The target was a fimbrial protein, or possibly one domain of it, from an unclassified Pantoea.

Target sequence: MFGYGISVKTVLALVVTFQFISLPIQAQTAETDITISGQLFYPQPCIFNVDPIHVDFGDNLLHNDIHGSRYEQPIDAQLDCSAAPVDSLKLRFTGIGASFDQDVLDTNHTDLGIELRAQGTKLPLNSWLPFVGVPPAMSAVPVKRVDSELKPGAFNAVATLEIDYQ

Starting minibinder: NTEEELEEMLRFGRQFAFLSIESDDDDDDEDEDEEEREKRKRFAEYQAYFRALRDLYLRLLAEEEEEEQ

Here is the predicted structure of the unmutated complex.
Amino acid sequence: MFGYGISVKTVLALVVTFQFISLPIQAQTAETDITISGQLFYPQPCIFNVDPIHVDFGDNLLHNDIHGSRYEQPIDAQLDCSAAPVDSLKLRFTGIGASFDQDVLDTNHTDLGIELRAQGTKLPLNSWLPFVGVPPAMSAVPVKRVDSELKPGAFNAVATLEIDYQ
Amino acid sequence: NTEEELEEMLRFGRQFAFLSIESDDDDDDEDEDEEEREKRKRFAEYQAYFRALRDLYLRLLAEEEEEEQ
């Protein structure tokens, strides 16, 4: 009778019993209950400008000189999370990844992406970074596919910065 | 439904900021091949969707602020 763990017979018995119990519940109940009433909202943890955070690489970018931290630009979100009800927060960048590196933000130029960083370290797209209280400094740097030659021209990209409670 | 998903994220305190990243280059490359042109077109469609999503989020955020009075 006692086997190790739950057997198929035990699962079937629970299903049958639930079917009998459902008759009284249908006569109920309903419902509902639960009792949770009203709407519970968690406050937004930080204050920042909801207009697009603009990152401009200017017109001095030399396509053949894209490497490392060359042309790194700050992402000035001006986040103030000091009024958050708890200080254990997390952030991530979300967007479409480049074909040559899905952790790097795609642009409208083939072989050109944008590496997003927190405290000078690559933060992969769609990956949460925990922080406490003060948000990390953020930045963006252009990157190119290995062994590519970029054509001249303006480029652009879009992403979201998401903030949530841990 | 995208609107319902955003409303639920707002209820749990998920917060969004929108990044626009660009460079300014006056060079027009008329020798751009068809693959690059097609990528530019597809990316423009994505950016239009991205703007629509931002506008929806901002509307929902404003509606939630009105409900808090």

All structures and binding effects described here came from prediction, and none from experiment.

Trial 1 was p.Arg40Met + p.Tyr46Gln, both in the binder's second helix. Arg40 had grazed target Asn108, and Tyr46 had rested against target Ile96 and Val158. The variant ranked lower than the starting design, which remained the working design. Met40 stayed peripheral, while Gln46 kept Ile96 but lost Val158. A slim polar side chain probably covered this hydrophobic patch less well than a ring.

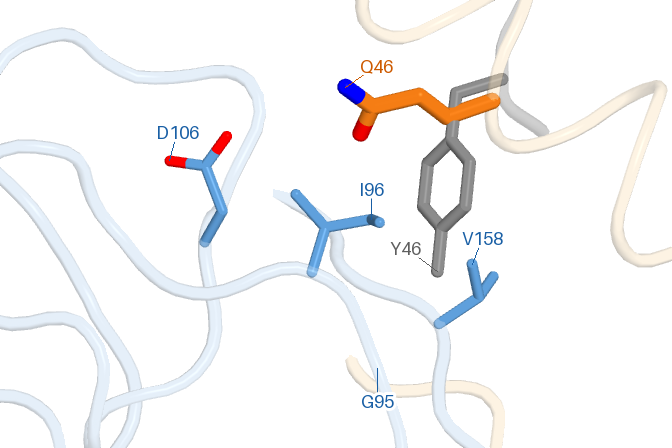
The p.Tyr46Gln change near target Ile96 and Val158, with the old side chain gray, the new one orange and target residues blue. Throughout, dashed lines are the polar contacts of just the one model drawn; the description keeps to bonds found in a majority of the models.

Trial 2 combined p.Phe12Tyr + p.Asp24Val + p.Arg40Ser. In the first helix, Phe12 had leaned on target Tyr42. Asp24, just past the binder's strand, had shared a backbone hydrogen bond with target Gly58, and Arg40 had skirted Asn108. The calculation disfavored the set. Tyr12 and Val24 preserved the old contacts, Val24 also pressed against Gly58, and Ser40 hydrogen-bonded to Asn108, so the contacts did not explain the decline.

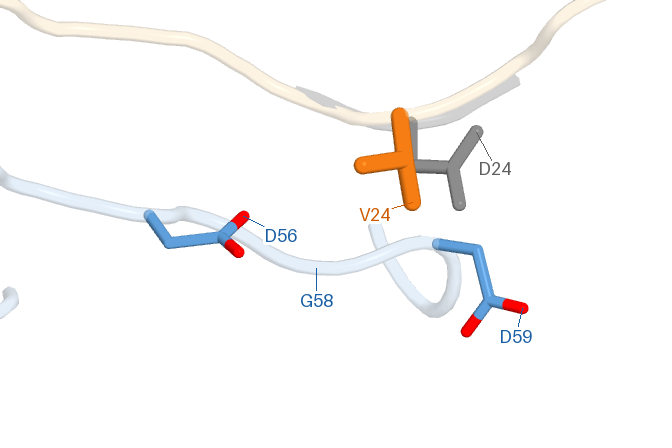
The p.Asp24Val change beside target Asp56, Gly58 and Asp59.

Trial 3 tested p.Gly13Pro + p.Ser23Ala. Gly13, in the loop before the strand, had lain lightly against target Tyr42 to Pro45 and Ile163 to Tyr165. Ser23, at the strand's end, had hydrogen-bonded to target Phe155. This pair came out far behind in the prediction, and no reliable binding arrangement emerged. Proline may have denied the loop a shape open to glycine, though the alanine could also have contributed.

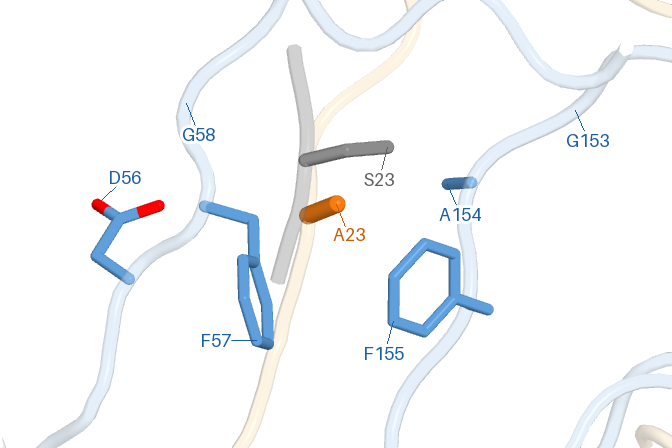
The p.Ser23Ala change near target Phe57, Ala154 and Phe155.

Trial 4 introduced p.Phe12Glu + p.Asp31Gly + p.Arg54Gln. Phe12 had contacted target Tyr42, while loop residue Asp31 and helix residue Arg54 had only brushed target Lys151 and Pro52, respectively. The variant underperformed badly in silico. Gly31 and Gln54 formed hydrogen bonds to target Lys151 and Asp51, but Glu12 hardly reached Tyr42, and binder Arg14 lost target Trp128 and its salt bridge to Glu162. Trading an aromatic contact for an acid near target Asp164 was a plausible cost.

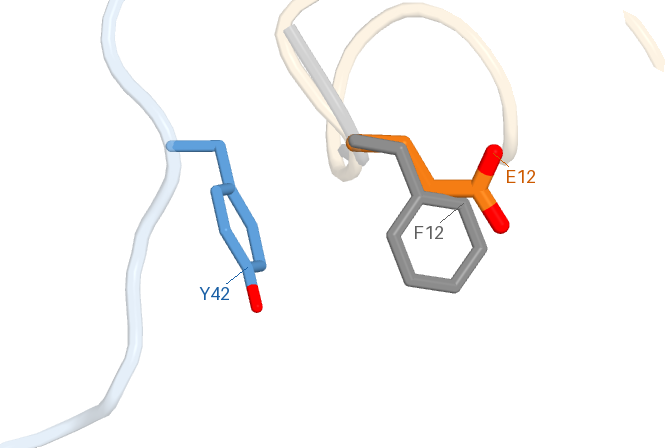
The p.Phe12Glu change next to target Tyr42.

Trial 5 paired p.Leu10Gly + p.Leu61Tyr, one in each helix. Leu10 had made marginal contact with target Tyr42 and Gln44, and Leu61 had no consistent partner on the target. The design ranked far lower and could not be placed with confidence. The old contacts offered little explanation, although glycine may have destabilized the first helix.

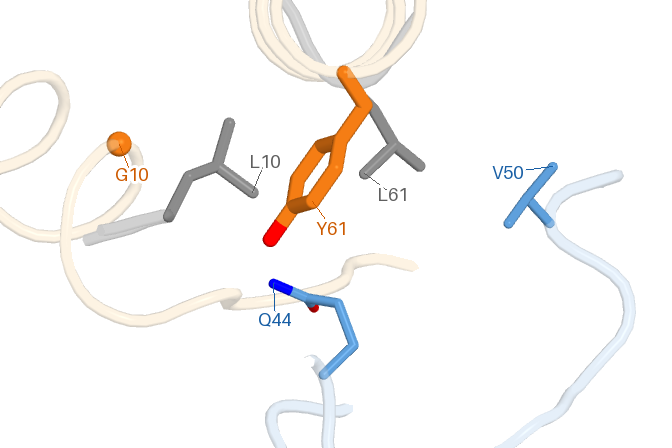
The p.Leu61Tyr and p.Leu10Gly changes, overlaid on the earlier pose, with target Gln44 and Val50.

Trial 6 was p.Gln15Trp + p.Phe43His. At the start of the strand, Gln15 had nestled among target Gln44, Pro45, Cys46 and Phe48, hydrogen-bonding to the backbones of Cys46 and Ile163. Phe43, in the second helix, had covered target Asp106 to Asn108 and Ala157. The changes were predicted to weaken binding greatly, leaving the complex undefined. Tryptophan may have been too bulky for its niche, and histidine too polar to replace the phenyl ring.

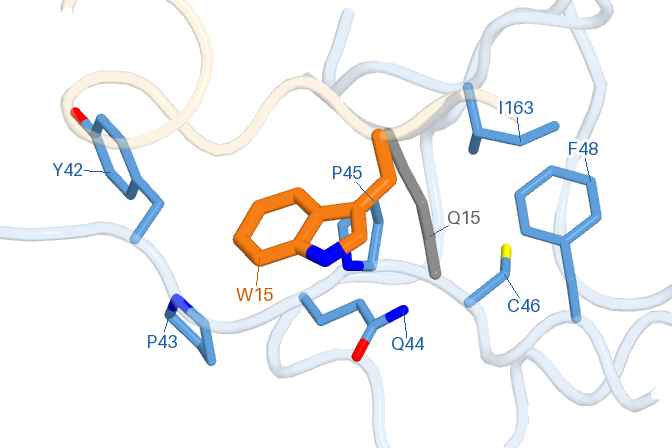
The p.Gln15Trp change among target Gln44, Pro45, Cys46 and Phe48.

Trial 7 tested p.Glu22Arg + p.Glu36Gln. Strand residue Glu22 had touched target His54 and Asn156, hydrogen-bonding to His54 and pairing its backbone with Val55 and Phe57. Glu36, in the second helix, had formed a salt bridge with target Lys151. The calculation favored this variant, and it became the working design. Arg22 kept the backbone pairing and formed a salt bridge with target Asp56. Gln36 gave up Lys151 to lie against target His109 and hydrogen-bond to Asn108 and Thr110. Binder Leu19 also gained target Leu161, while binder Gln47 lost its bond to Asn156. Removing an acid near Asp56 may have helped, as may the new anchoring of the helix.

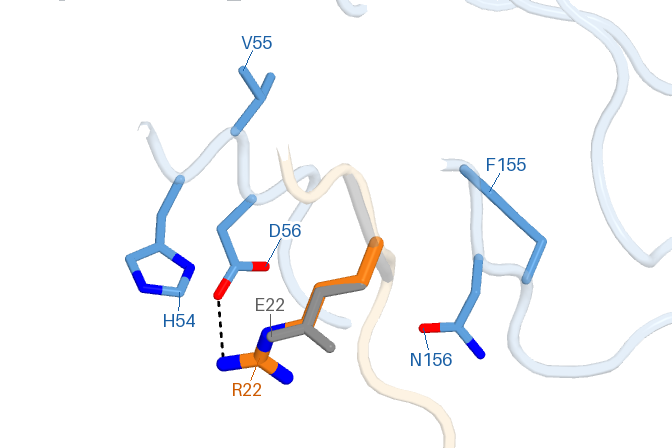
The p.Glu22Arg change near target His54, Asp56 and Asn156.

Trial 8 introduced p.Arg11Phe + p.Arg14Tyr. Arg11, in the first helix, had lain against target Phe41, with a backbone bond to Tyr42. Loop residue Arg14 had touched target Trp128 and formed salt bridges with Glu162 and Asp164, despite the nearby Arg92. The pair ranked far below the working design. Phe11 shifted to target Leu40, and Tyr14 kept the same neighbors, hydrogen-bonding to Glu162 and through its backbone to Gln44. Losing the salt bridges probably outweighed any relief from repulsion by Arg92, though the changes were not separated.

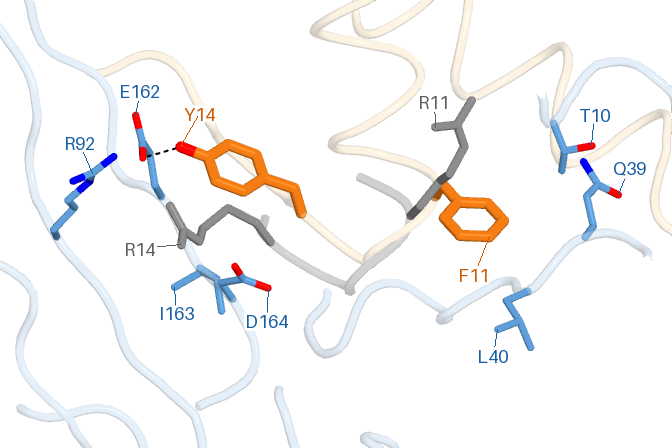
The p.Arg14Tyr and p.Arg11Phe changes with target Leu40, Arg92, Glu162 and Asp164.

Trial 9 combined p.Phe16Pro + p.Phe43Ile + p.Tyr46Leu. Strand residue Phe16 had rested on target Glu162, and the other rings had covered target Asp106 to Asn108, Ala157, Ile96 and Val158. The variant fell far behind in the prediction, with no dependable placement. Proline lacks a backbone NH and could have distorted the strand, while the smaller aliphatic side chains may have left gaps beneath the helix.

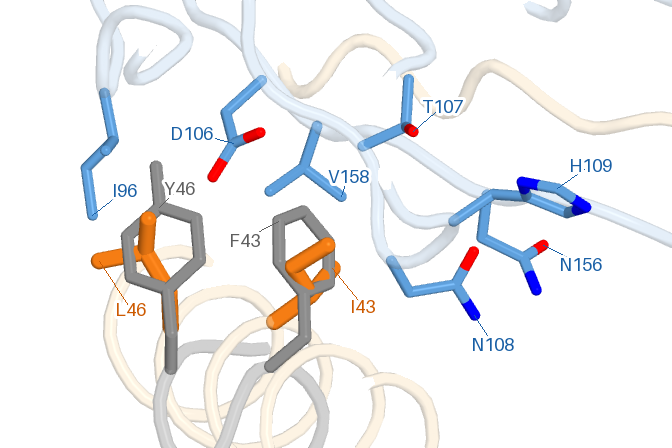
The p.Phe43Ile and p.Tyr46Leu changes, overlaid on the earlier pose, near target Ile96, Asn108 and Val158.

Trial 10 was p.Arg11Lys + p.Gln15Ala + p.Ser20Gly. Arg11 had contacted target Phe41, Gln15 had filled the niche by Cys46, and Ser20 had paired its backbone with target Ile53 and Val55. Binding was predicted to weaken. The backbone bonds survived and Lys11 added target Gln39, but Ala15 lost Pro45, Phe48 and the bond to Cys46. The emptied niche, or a floppier strand with glycine, could have been responsible.

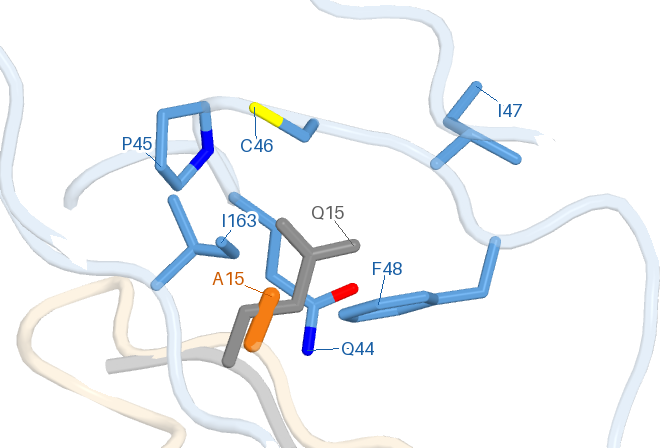
The p.Gln15Ala change beside target Gln44, Cys46 and Phe48.

Trial 11 paired p.Glu4Tyr + p.Lys39Pro. Glu4, in the first helix, had made no lasting target contact. Lys39, in the second, had formed a salt bridge with target Asp106, hydrogen-bonded to the Thr107 backbone and lain along Asn108 and His109. The calculation strongly disfavored the variant and gave no trustworthy complex. Proline seemed the likelier cause, since it removed the charged group and could kink the helix.

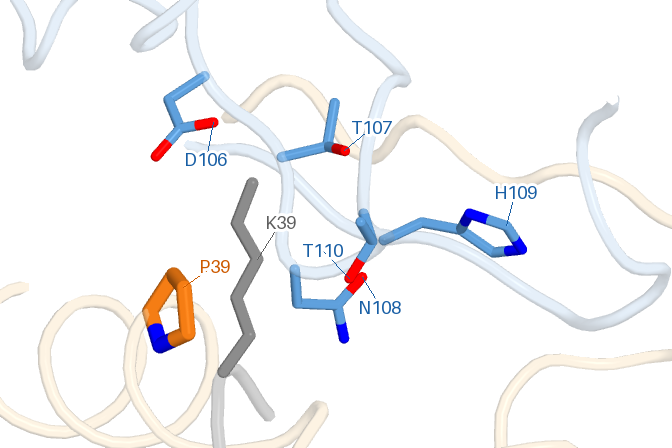
The p.Lys39Pro change, overlaid on the earlier pose, beside target Asp106 to Thr110.

Trial 12 tested p.Arg22Gln + p.Leu58Ala. Arg22 had formed the salt bridge with target Asp56, and Leu58, in the second helix, had just reached target Asp51. The variant ranked about level, and the working design was retained. Gln22 kept the backbone pairing and touched target His54 instead of Asp56, while Ala58 fell out of contact. This suggested that the salt bridge was dispensable and that a neutral side chain could also serve at position 22.

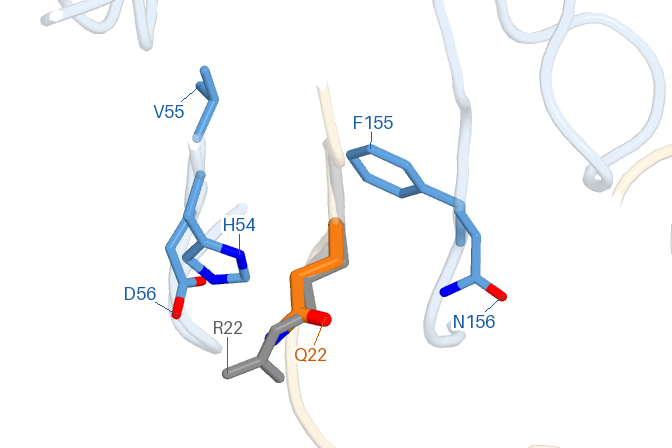
The p.Arg22Gln change near target His54 and Asp56.

Trial 13 introduced p.Arg11Met + p.Gln15His + p.Glu35Gln. Arg11 had lain against target Phe41, Gln15 had bonded to the Cys46 backbone, and Glu35, in the second helix, had grazed target Thr110. The set underperformed in silico. Each replacement kept those contacts, and His15 added side-chain contact with target Ile163. However, binder Arg14 lost its salt bridge to Glu162 and binder Leu19 lost Leu161, so small shifts elsewhere may have been the cost.

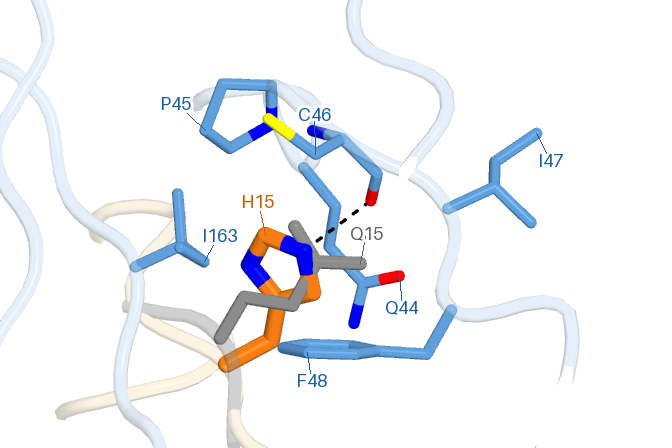
The p.Gln15His change among target Gln44, Pro45, Cys46 and Phe48.

Trial 14 was p.Arg11Val + p.Ala17Tyr. Arg11 had touched target Phe41 and Tyr42. Ala17, in the strand, had pointed at target Phe48, its backbone paired with Leu161. The design ranked much lower, and its position on the target was unresolved. A tyrosine facing into the target probably had too little room, and valine is also a poor helix former.

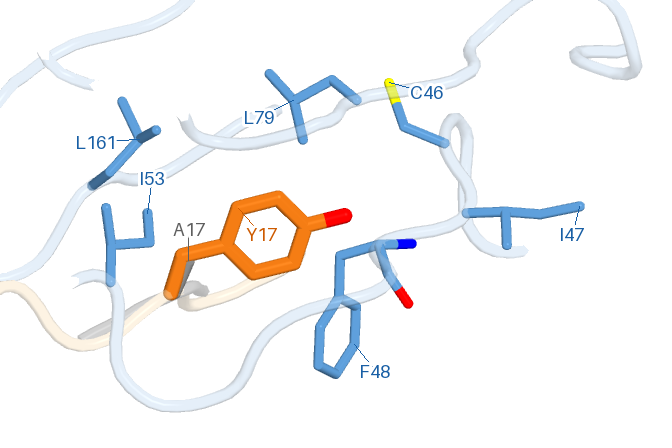
The p.Ala17Tyr change among target Phe48, Ile53, Leu79 and Leu161.

Trial 15 combined p.Leu10Val + p.Phe18Tyr + p.Phe50Trp. Leu10 had brushed target Tyr42 and Gln44, strand residue Phe18 had paired its backbone with target Ile53, and helix residue Phe50 had sat on target Val158 and Ala159. The variant came out far behind in the prediction. Val10 stayed marginal, Tyr18 gained target Pro52 and Val158, and Trp50 left its old partners for Thr160. Enlarging both rings may have crowded the space between the binder's strand and helix.

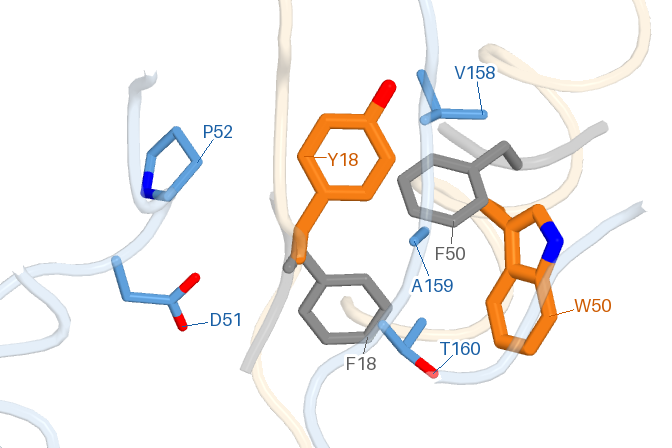
The p.Phe18Tyr and p.Phe50Trp changes near target Pro52 and Val158 to Thr160.

Trial 16 tested p.Phe16Thr + p.Ile21Val, both in the strand. Phe16 had contacted target Glu162, and Ile21 had reached in among target Val55, Phe57, Ile114 and Ala157. A large weakening of binding was predicted. Thr16 touched target Thr160 instead, Val21 kept the same neighbors, and binder Leu19 lost target Ile75 and Leu161. The smaller side chains likely loosened the fit along the strand, though neither could be blamed alone.

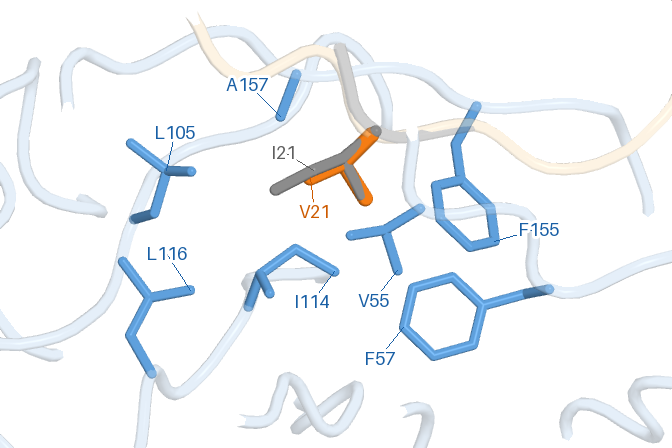
The p.Ile21Val change among target Val55, Phe57, Ile114 and Ala157.

Trial 17 introduced p.Ser23Gly + p.Asp24Asn + p.Leu53Phe. Ser23 had touched and hydrogen-bonded to target Phe155. Asp24 had bonded to the Gly58 backbone while sitting near the like charge of target Asp56, and Leu53, in the second helix, had no regular target contact. The variant outperformed the working design in silico and replaced it. Gly23 kept only the backbone pairing with Phe155, and Phe53 stayed off the target. Asn24 extended its backbone bonds to target Asn60 and Leu61, touched Asp59 and hydrogen-bonded to the Ala154 backbone. Binder Arg22 gained a salt bridge to Asp59, and binder Asp25 reached target His63. Removing the repulsion, perhaps aided by glycine's flexibility, probably let the strand's end settle closer.

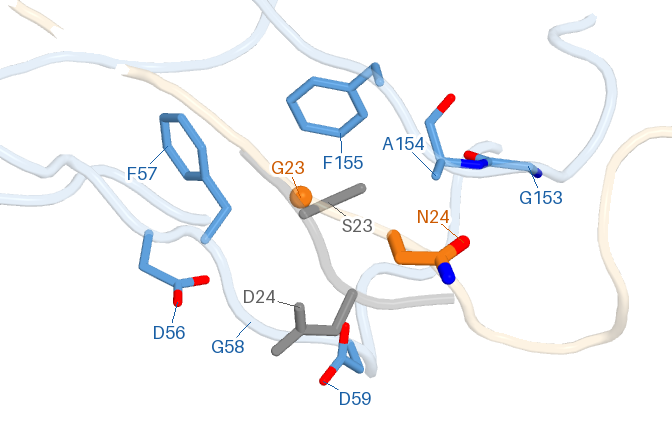
The p.Asp24Asn and p.Ser23Gly changes near target Asp56, Gly58, Asp59, Ala154 and Phe155.

The best design overall carried p.Glu22Arg + p.Ser23Gly + p.Asp24Asn + p.Glu36Gln + p.Leu53Phe. It ranked far higher than the start, with a confidently predicted interface.

Final sequence: NTEEELEEMLRFGRQFAFLSIRGNDDDDDEDEDEEQREKRKRFAEYQAYFRAFRDLYLRLLAEEEEEEQ

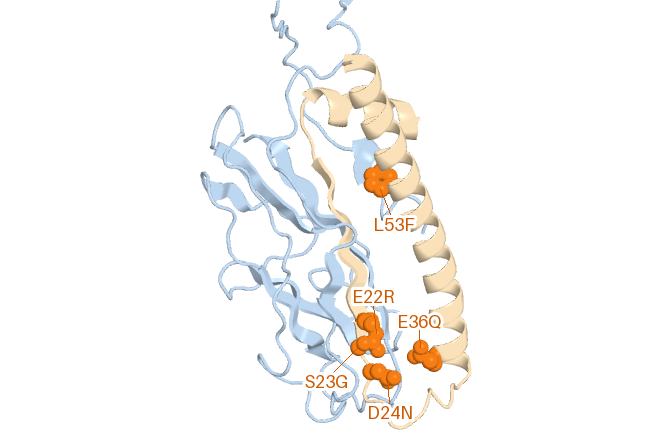
The final complex, with the target pale blue, the binder pale orange and side chains that differ from the start as orange spheres.

Because changes were always tested together, the preferences of single positions remained inferences. The predictions favored a binder strand, residues 15 to 23, paired with target Ile53 to Phe57 on one side and Phe155 to Ile163 on the other. Its inward side chains appeared to need matching sizes: a small Ala17, hydrophobic Leu19 and Ile21, and Gln15 reaching the Cys46 backbone. Ahead of the strand, the favored designs kept Arg11 by target Phe41, Phe12 by Tyr42, and a positive Arg14 against Glu162 and Asp164. Near the acidic target residues Asp56 and Asp59, they had arginine or glutamine at 22, followed in the best design by Gly23 and a neutral, hydrogen-bonding Asn24.

On the second helix, the predictions favored Gln36 and Lys39 bonding to the target's Asp106 to Thr110 loop, with aromatic Phe43, Tyr46 and Phe50 spread over that loop, Ile96 and Ala157 to Ala159. They disfavored variants with proline in or beside the contacting strand and helix, bulky rings at 15 or 17, smaller side chains at 16 and 21, or replacements for the interface aromatics. Acids at 22 and 24 also appeared best avoided.